How does a small protein hold a surface that is greasy in the middle and charged around the edges? Oily side chains must fill the center without crowding it, while charged ones find partners at the rim. The target is Cas3'', a CRISPR-associated endonuclease from Claveliimonas bilis, and the binder is an 83-residue minibinder. Nothing here has been measured in a lab: the structures are modelled, and each effect is called from a structure prediction model's own judgment of the interface.

Target sequence: MEKYVAHRNEFTGSIQTVKVHCENTAELCRKFSIPELKDFLFVIGLLHDVGKYQESFTKRINGANIRVEHSTCGALAACENYTTGPMALMMEYCIAGHHSGIPDGGFANDSSDMPTLQGRMKRQFEDYSEYKSELFLPELIVFLFNRIRVSKGYEPLI

Starting binder sequence: SLSEEEKAELVKKLDEKIAKLPELAAISDDPPLFTMILAVLMLAKLFIQRGQPPSREEMREILKEARKKYEEEVEEIKKERAQ

Predicted structure:
Amino acid sequence: MEKYVAHRNEFTGSIQTVKVHCENTAELCRKFSIPELKDFLFVIGLLHDVGKYQESFTKRINGANIRVEHSTCGALAACENYTTGPMALMMEYCIAGHHSGIPDGGFANDSSDMPTLQGRMKRQFEDYSEYKSELFLPELIVFLFNRIRVSKGYEPLI
Amino acid sequence: SLSEEEKAELVKKLDEKIAKLPELAAISDDPPLFTMILAVLMLAKLFIQRGQPPSREEMREILKEARKKYEEEVEEIKKERAQ
């Protein structure tokens, strides 16, 4: 049984692992960014599909007729590994919405069954933590965002 | 802080990258990836222009319109390539 498969070519049978998919996506995101945001885009691409480490996603890729939400896992991983604030919120929105579109923000008291970002971030998922052993999550320093601040304190990055 | 000249230069660089996304998406096996990149670049552009992050309503409405135009351009490029 193949483990942590992101994509299977139906004609050739070749596979792309979740690790390779996330690493390739991170490099594409870096390439299609501007220099000042390359590390920001890299991390977004790296984390966007870590929900594919869920066992149910492996079952679906192997033929099970099931639906598996995975984009919210990437938003949760971004929140867990990087600081909160407006920058992290942009990451959360973009990652959570990469398949179905940007969700409404919602309210802090939304229940987990609400389709809002606030509701979705409360949901329970199967274990996807294997990304922590397979992917190297870099320190994220975005000097540009330190220079934009006008009304709220962003912590100095260095 | 960013000067108006620095903001204009960054916005120009972002606009150049955004303008290239439809061609790349048209040949991609992963169109949602380029939609995600579009969203990030557009939100960063707004953050730079306004000096503060976009509101939730702004994120949704601006990205909805940008995505519509982007998808129309992607489809036009695919039609041209099929000829």

The target's Phe32, Leu41, Ile44, Met90, Cys94, Phe145 and Ile148 supply much of the grease, and its Glu36, Asp104 and Arg147 supply charge. The binder answers with three helices. Each design below alters the working design, which starts as the sequence above and is replaced only when a design is predicted to bind better.

## Positions 24, 47, 52 and 53

Quick question: does Leu24→Ala + Phe47→Pro + Gln52→Leu + Pro53→Val make the binder bind the target better?

Prediction: no, binding stays about the same. On helix 1, Ala24 still touches the target's Phe32, as Leu24 did. Late in helix 2, Pro47 keeps Ile148 but loses Phe145. In the loop that follows, Leu52 gains Arg149 and Ser151, and Val53 stays against Pro86. The new loop contacts may offset the lost ring. The working design is unchanged.

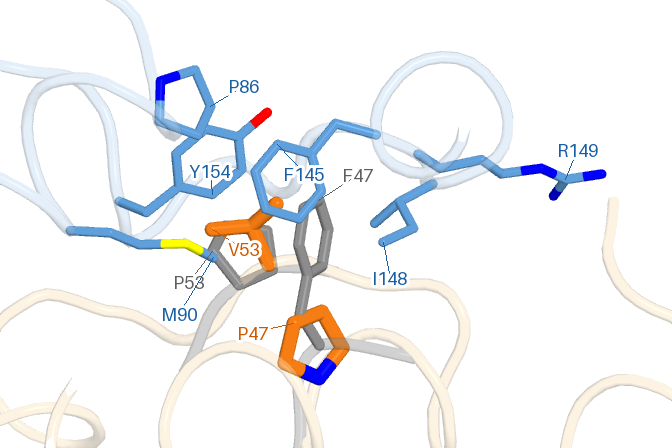
Close-up of Pro53→Val and Phe47→Pro, old side chains gray and new ones orange, near the target's Pro86, Phe145 and Ile148 in blue. In every panel, a dashed line is a polar contact in that particular model; only those that persist from model to model count as bonds in the text.

## Positions 34, 36, 51 and 60

Is Phe34→Asn + Met36→Phe + Gly51→Ala + Arg60→Lys a neutral change as far as binding goes?

Prediction: no, it's detrimental. Phe34, on helix 2, sits against the target's Phe32; Asn34 finds no steady partner. Met36 reaches Ile44, His48, Cys94, Ile95 and His98, but Phe36 loses His48 and Ile95. Ala51 remains marginal, and Lys60 on helix 3 keeps the salt bridge with Asp104. A likely reason is the poorer fit of a bulky ring at 36. The working design stays.

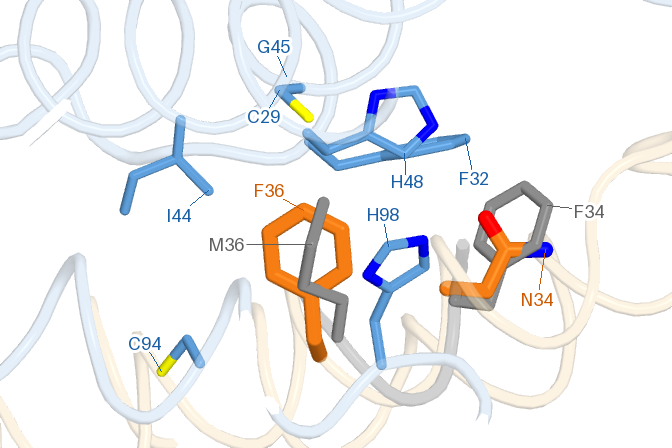
Close-up of Met36→Phe and Phe34→Asn beside the target's Phe32, Ile44, His48, Cys94 and His98.

## Positions 13, 32 and 34

Up, down or flat: how does the Lys13→His + Pro32→Glu + Phe34→Leu variant affect binding?

Prediction: down. Lys13 on helix 1 forms a salt bridge with the target's Glu36; His13 only grazes Ile34. At the start of helix 2, Glu32 keeps His98 and His99 and adds a hydrogen bond to His99. Leu34 loses Phe32, and the unchanged Glu6 loses its salt bridge with Arg147. Weaker charge pairing at the rim may be the cause. The design is set aside.

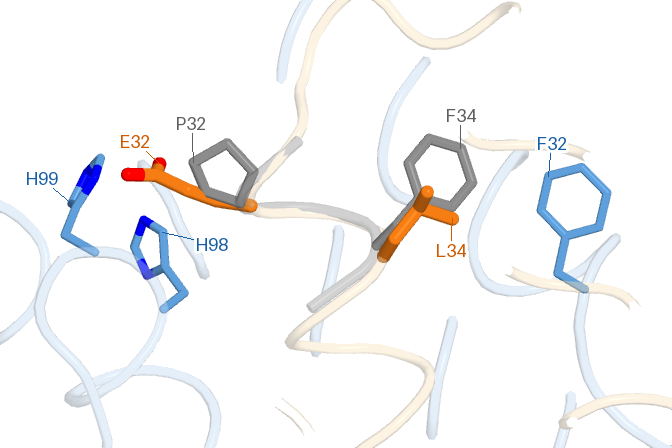
Close-up of Pro32→Glu and Phe34→Leu near the target's Phe32, His98 and His99.

## Positions 2, 24, 40 and 47

Does Leu2→Phe + Leu24→Ile + Val40→Ile + Phe47→Arg improve binding to the target?

Prediction: no, it makes binding worse. In the leading loop, Leu2 touches Leu144, Arg147 and Ile148; Phe2 keeps only Leu144. Ile24 holds Phe32, and Ile40, mid-helix 2, even adds Met90 to its predecessor's contacts. Arg47 keeps Phe145 but loses Ile148, and Glu6 again loses Arg147. Placing a positive charge on the greasy patch under 47 is a plausible culprit. The working design stands.

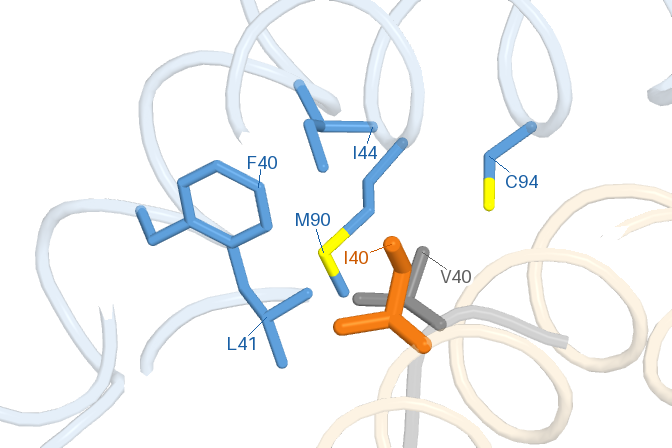
Close-up of Val40→Ile among the target's Phe40, Leu41, Ile44, Met90 and Cys94.

## Positions 2, 36 and 52

Following Leu2→Ile + Met36→Ser + Gln52→Leu, how does the binder compare with the working design?

Prediction: it binds worse. Ser36 makes a hydrogen bond to the backbone of the target's Cys94, but touches none of the other four residues that Met36 reached. Ile2 makes only marginal contacts, while Leu52 gains Tyr154. Asp30 also picks up a hydrogen bond to His48. Serine is probably too short to fill methionine's space. The working design carries on unchanged.

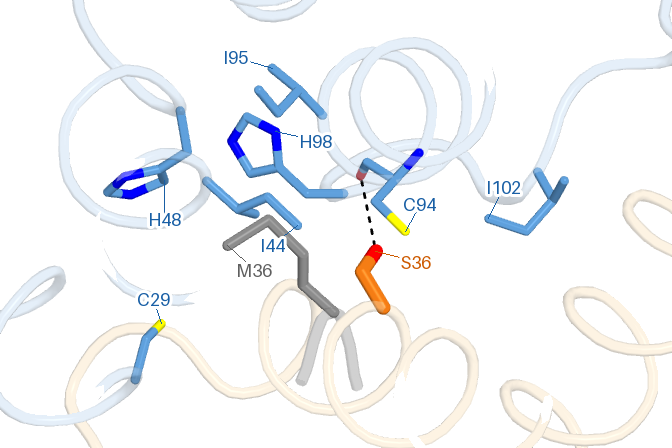
Close-up of Met36→Ser near the target's Ile44, His48, Cys94, Ile95 and His98.

## Positions 13, 34 and 37

What's the binding verdict on Lys13→Leu + Phe34→Met + Ile37→Thr?

Prediction: unfavorable, with weaker binding. Leu13 rests on the target's Ile34 but cannot pair with Glu36 as Lys13 did. Met34 loses Phe32. On the inward side of helix 2, Ile37 sits on Cys29, Phe32 and Leu41; Thr37 leaves only faint contact with all three. Thr37 is smaller and more polar, which may suit that greasy trio poorly. None of these changes is kept.

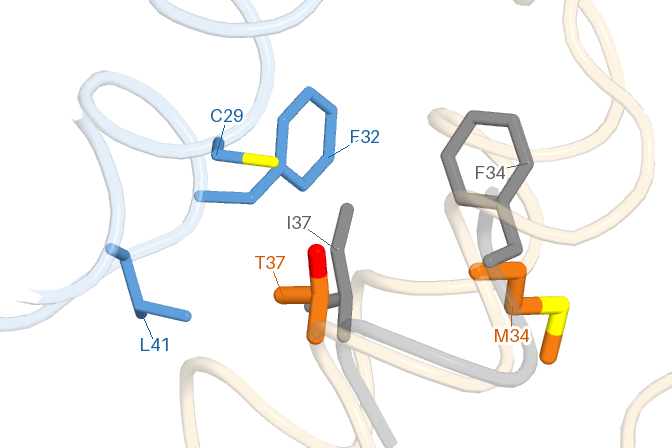
Close-up of Ile37→Thr and Phe34→Met beside the target's Cys29, Phe32 and Leu41.

## Positions 2, 6 and 41

Quick question: does Leu2→Phe + Glu6→Val + Leu41→Ala make the binder bind better?

Prediction: no, it binds far worse. Phe2 keeps Leu144 but drops Arg147 and Ile148. Glu6 on helix 1 has a salt bridge with the target's Arg147, which the uncharged Val6 cannot replace. Leu41 on helix 2 had only slight contacts, and Ala41 has none that last. Those losses point the right way, but do not explain so large a fall. The working design is retained.

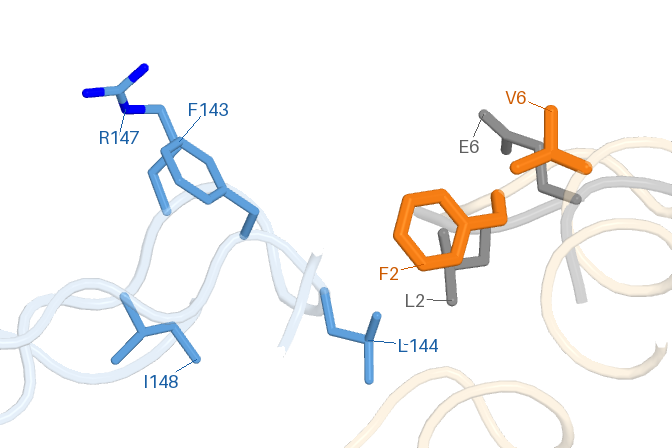
Close-up of Leu2→Phe and Glu6→Val near the target's Leu144, Arg147 and Ile148.

## Positions 14, 34, 47 and 52

Is Leu14→Phe + Phe34→Arg + Phe47→Leu + Gln52→Tyr a neutral change as far as binding goes?

Prediction: yes, neutral. Phe14, on helix 1, keeps the target's Ile34 and adds Leu37. Arg34 loses Phe32, while Leu47 holds both Phe145 and Ile148. Tyr52 makes only passing contacts. Leucine is still greasy, which may be why 47 tolerates it. The working design stays as it was.

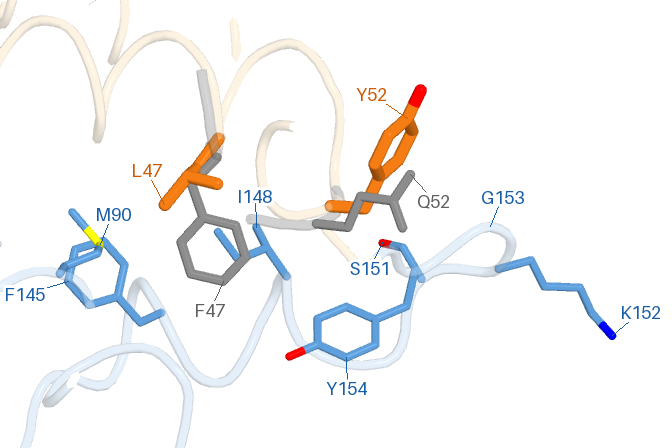
Close-up of Phe47→Leu and Gln52→Tyr near the target's Met90, Phe145, Ile148 and Tyr154.

## Positions 6, 33, 41 and 53

Up, down or flat: how does the Glu6→Lys + Leu33→Arg + Leu41→Met + Pro53→Glu variant affect binding?

Prediction: flat. Lys6 gives up the target's Arg147 and forms a salt bridge with Glu36 instead. Near the start of helix 2, Arg33 keeps Thr25 and Leu28 and adds a hydrogen bond to Thr25. Met41 settles on Ser33, and Glu53 stays against Pro86. Exchanging one charge partner for another may help to keep the balance. Nothing is carried forward.

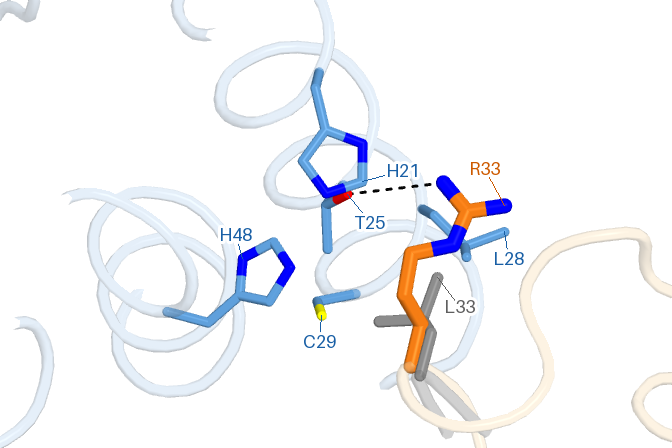
Close-up of Leu33→Arg near the target's His21, Thr25, Leu28 and Cys29.

## Positions 14, 33 and 48

Does Leu14→Met + Leu33→Phe + Ile48→Tyr improve binding to the target?

Prediction: no, it makes binding much worse. Yet Met14 keeps the target's Ile34, Phe33 keeps Thr25 and Leu28 while adding Cys29, and Tyr48, at the far end of helix 2, keeps Leu144. The one listed loss is the salt bridge between Glu6 and Arg147. The contacts do not account for the size of this drop. The working design remains.

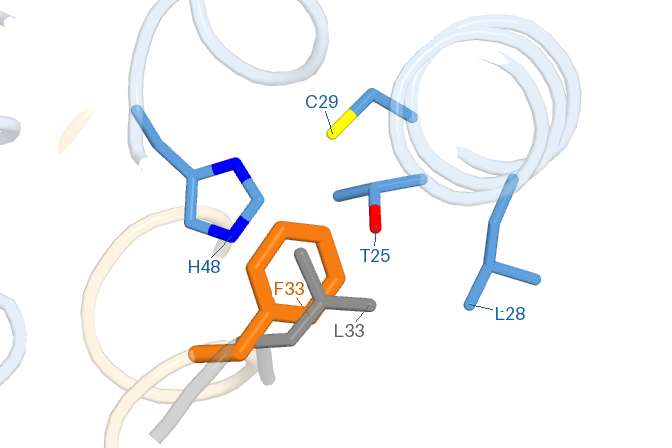
Close-up of Leu33→Phe near the target's Thr25, Leu28, Cys29 and His48.

## Positions 21, 36 and 56

Following Leu21→Val + Met36→Gln + Arg56→Asn, how does the binder compare with the working design?

Prediction: it binds far worse. Val21, on helix 1, loses the target's Phe32. Gln36 keeps Cys94 and His98 and gains a hydrogen bond to the backbone of Gly97, but loses Ile44, His48 and Ile95. On helix 3, Arg56 touches Tyr93 and Gly105; Asn56 merely grazes Leu89. A polar group at 36 probably sits badly in greasy surroundings. The changes are dropped.

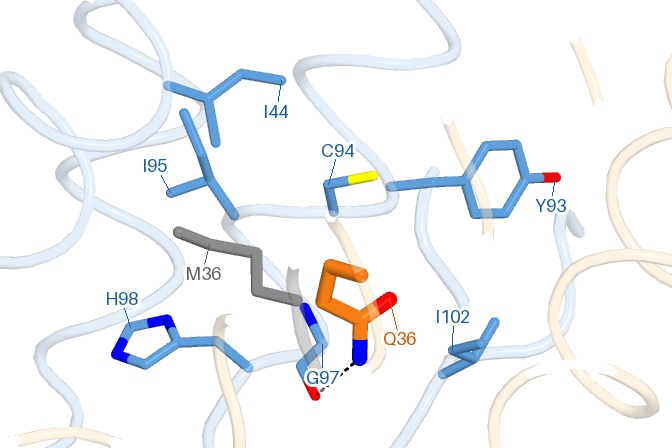
Close-up of Met36→Gln near the target's Ile44, Cys94, Ile95, Gly97 and His98.

## Positions 47, 56 and 67

What's the binding verdict on Phe47→Tyr + Arg56→Tyr + Arg67→Ile?

Prediction: indifferent, with no real change. Tyr47 keeps the target's Phe145 and trades Ile148 for Pro86, Met87 and Leu144. Tyr56 keeps Tyr93 and Gly105 and adds Leu89 and Leu117. Ile67, further along helix 3, gains Ile102. Against this, Glu6 loses Arg147 and Pro32 loses His98, so gains and losses may cancel. The working design is still the starting sequence.

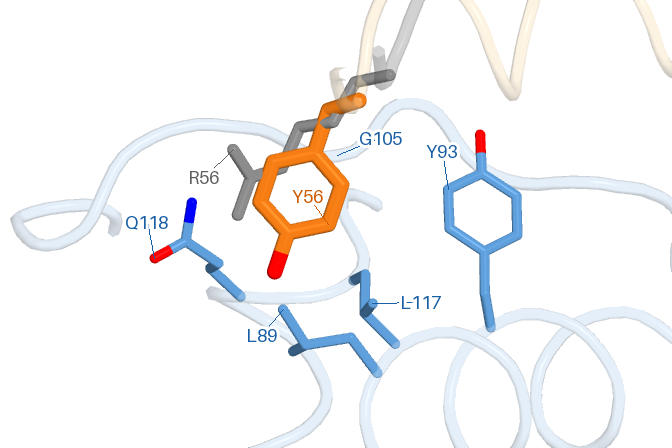
Close-up of Arg56→Tyr near the target's Leu89, Tyr93, Gly105 and Leu117.

## Positions 6, 21 and 36

Quick question: does Glu6→Arg + Leu21→Phe + Met36→Phe make the binder bind better?

Prediction: no, it binds far worse. Arg6 turns from the target's Arg147 to a salt bridge with Glu36, and Phe21 still touches Phe32. Phe36 once more loses His48 and Ile95, and Pro32 loses both His98 and His99. The bulky ring at 36 again looks like a poor substitute for slender methionine, though its companions may share the blame. The working design holds.

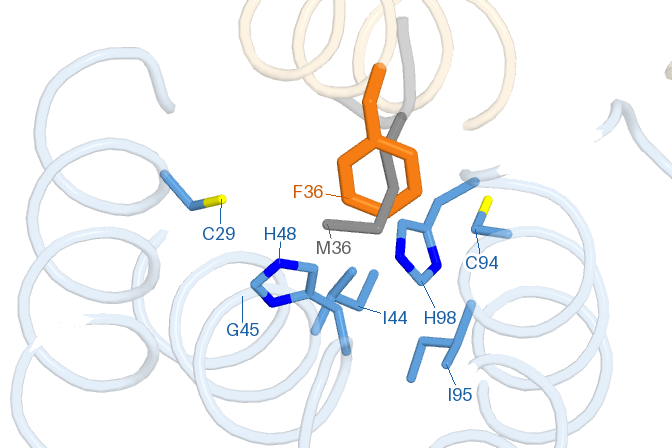
Close-up of Met36→Phe near the target's Ile44, His48, Cys94, Ile95 and His98.

## Positions 17, 51, 60 and 80

Is Lys17→Gln + Gly51→Ile + Arg60→Val + Glu80→Arg a neutral change as far as binding goes?

Prediction: no, it's beneficial. Gln17, on helix 1, moves its hydrogen bond from the backbone of the target's Lys31 to that of Phe32. Val60 gives up Arg60's salt bridge with Asp104 but adds Tyr93, and the binder's Lys64 now pairs with Asp104. Ile51 has no steady contact, nor does residue 80 before or after. Grease beside Tyr93, with the charge pairing kept nearby, may help. All four changes enter the working design.

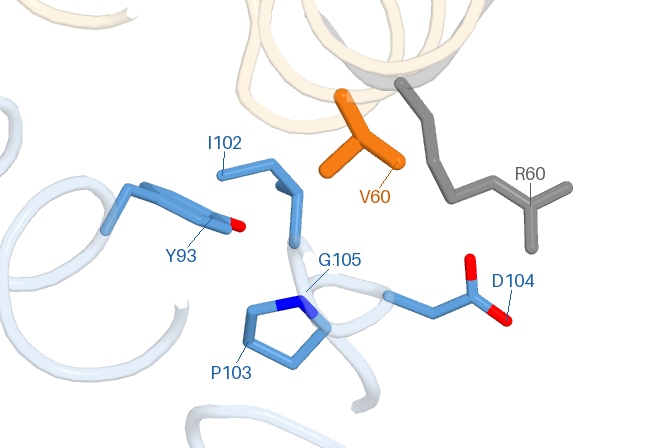
Close-up of Arg60→Val near the target's Tyr93, Ile102, Asp104 and Gly105.

## Positions 40, 47 and 50

Up, down or flat: how does the Val40→Ala + Phe47→Met + Arg50→Lys variant affect binding?

Prediction: up. Ala40 keeps only the target's Leu41, where Val40 also touched Phe40, Ile44 and Cys94. Met47 holds Met90 and Phe145 and exchanges Pro86 for Ile148. Position 50 has no steady contact either way. Elsewhere, Ser1 gains a backbone hydrogen bond to Arg147, and Met36 regains Ile95. Methionine's flexible, greasy chain may suit the patch under 47. These three changes join the previous four in the working design.

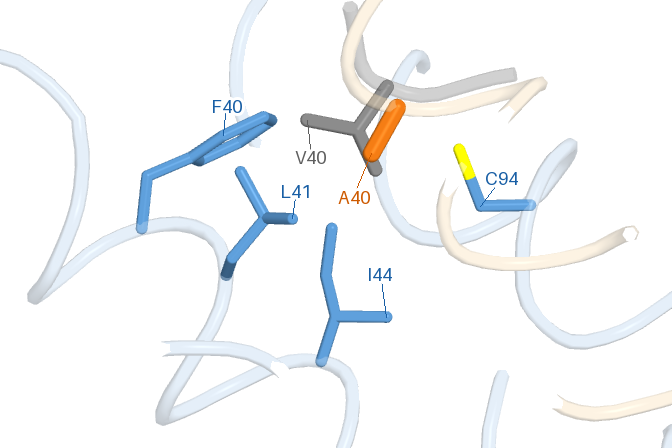
Close-up of Val40→Ala near the target's Phe40, Leu41, Ile44 and Cys94.

## Positions 24, 30 and 34

Does Leu24→Gln + Asp30→Thr + Phe34→Tyr improve binding to the target?

Prediction: no, it's roughly neutral. Gln24 still touches the target's Phe32. Asp30, in the loop before helix 2, only grazed His21, and Thr30 has no steady contact. Tyr34 keeps Phe32 and adds Leu28, while Pro32 loses both histidines. Tyrosine retains an aromatic ring, which may explain why 34 accepts it. The working design keeps its seven changes and takes no more.

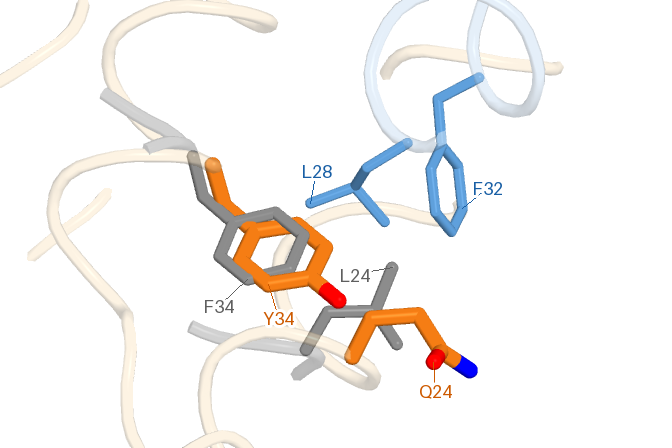
Close-up of Phe34→Tyr and Leu24→Gln near the target's Leu28 and Phe32.

## Positions 17, 24, 51 and 60

Following Gln17→Lys + Leu24→Ala + Ile51→Gly + Val60→Arg, how does the binder compare with the working design?

Prediction: it binds comparably. Three of these changes restore starting residues. Lys17 returns to the backbone of the target's Lys31, and Arg60 recovers its salt bridge with Asp104 but loses Tyr93. Gly51 trades Lys152 for a backbone hydrogen bond with Arg149, and Ala24 keeps Phe32. At 60, charge and grease may serve about equally well here. The working design is not altered.

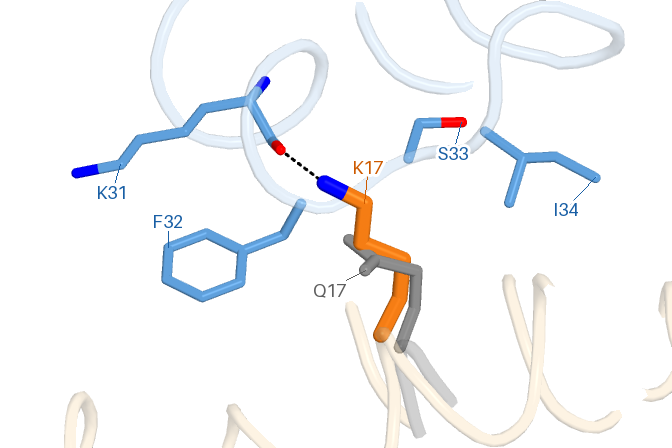
Close-up of Gln17→Lys near the target's Lys31, Phe32, Ser33 and Ile34.

## Positions 1, 10 and 41

What's the binding verdict on Ser1→Asn + Leu10→His + Leu41→Phe?

Prediction: indifferent, with no real change. Asn1 loses Ser1's backbone hydrogen bond to the target's Arg147. His10, on helix 1, keeps Glu36 and Leu144. Phe41 keeps the target's Leu41 and adds Ser33. Leu2 loses Leu144 and Ile148, but Met47 gains Pro86 and a backbone hydrogen bond to Arg147. These shifts may balance out. The working design stays in place.

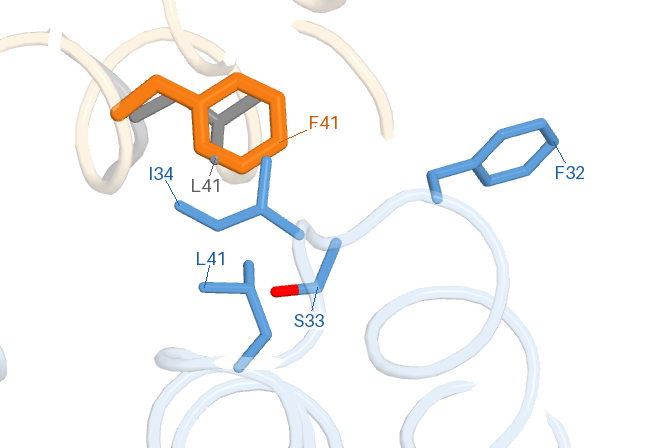
Close-up of Leu41→Phe near the target's Phe32, Ser33, Ile34 and Leu41.

## What this target wants

The best design overall is therefore the working design with Lys17→Gln, Val40→Ala, Phe47→Met, Arg50→Lys, Gly51→Ile, Arg60→Val and Glu80→Arg. It is predicted to bind better than the start.

Final binder sequence: SLSEEEKAELVKKLDEQIAKLPELAAISDDPPLFTMILAALMLAKLMIQKIQPPSREEMVEILKEARKKYEEEVEEIKKRRAQ

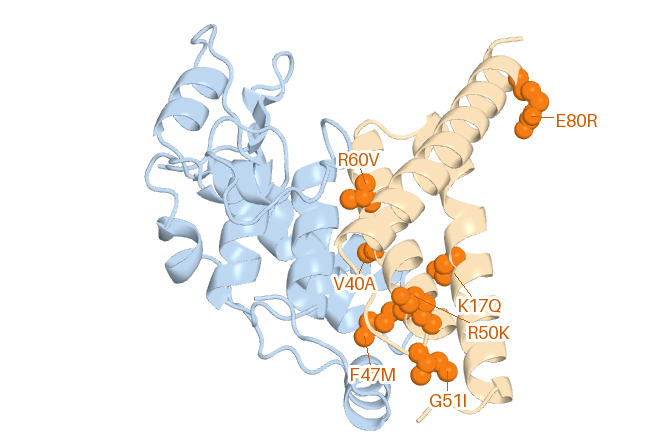
The whole final complex, target pale blue and binder pale orange, with the side chains that differ from the start as orange spheres.

What do the predictions favor? First, a greasy face on helix 2. Position 36 wants methionine: phenylalanine, serine and glutamine all came with losses, though never alone. Position 47 accepts several uncharged side chains, with methionine part of a gain and arginine part of a loss. Position 37 probably wants isoleucine, since threonine came with a loss. At 40, small alanine joined a gain and larger isoleucine a loss, which hints at limited room.

Second, charge at the rim. Lys13 faces the target's Glu36, and both replacements came with weaker predicted binding. Asp104 welcomes a basic partner from 60 or 64. Glu6 pairs with Arg147, but that bridge also vanished in designs that held steady, so it looks helpful rather than essential.

Some positions are forgiving: 24 tolerates alanine or glutamine, and 34 tolerates tyrosine or even arginine in the right company. What to avoid, then, is a short, polar or ring-bearing side chain at 36, a positive charge at 47, and the loss of lysine at 13. Because changes always arrived in groups, each lesson is a lead to test alone.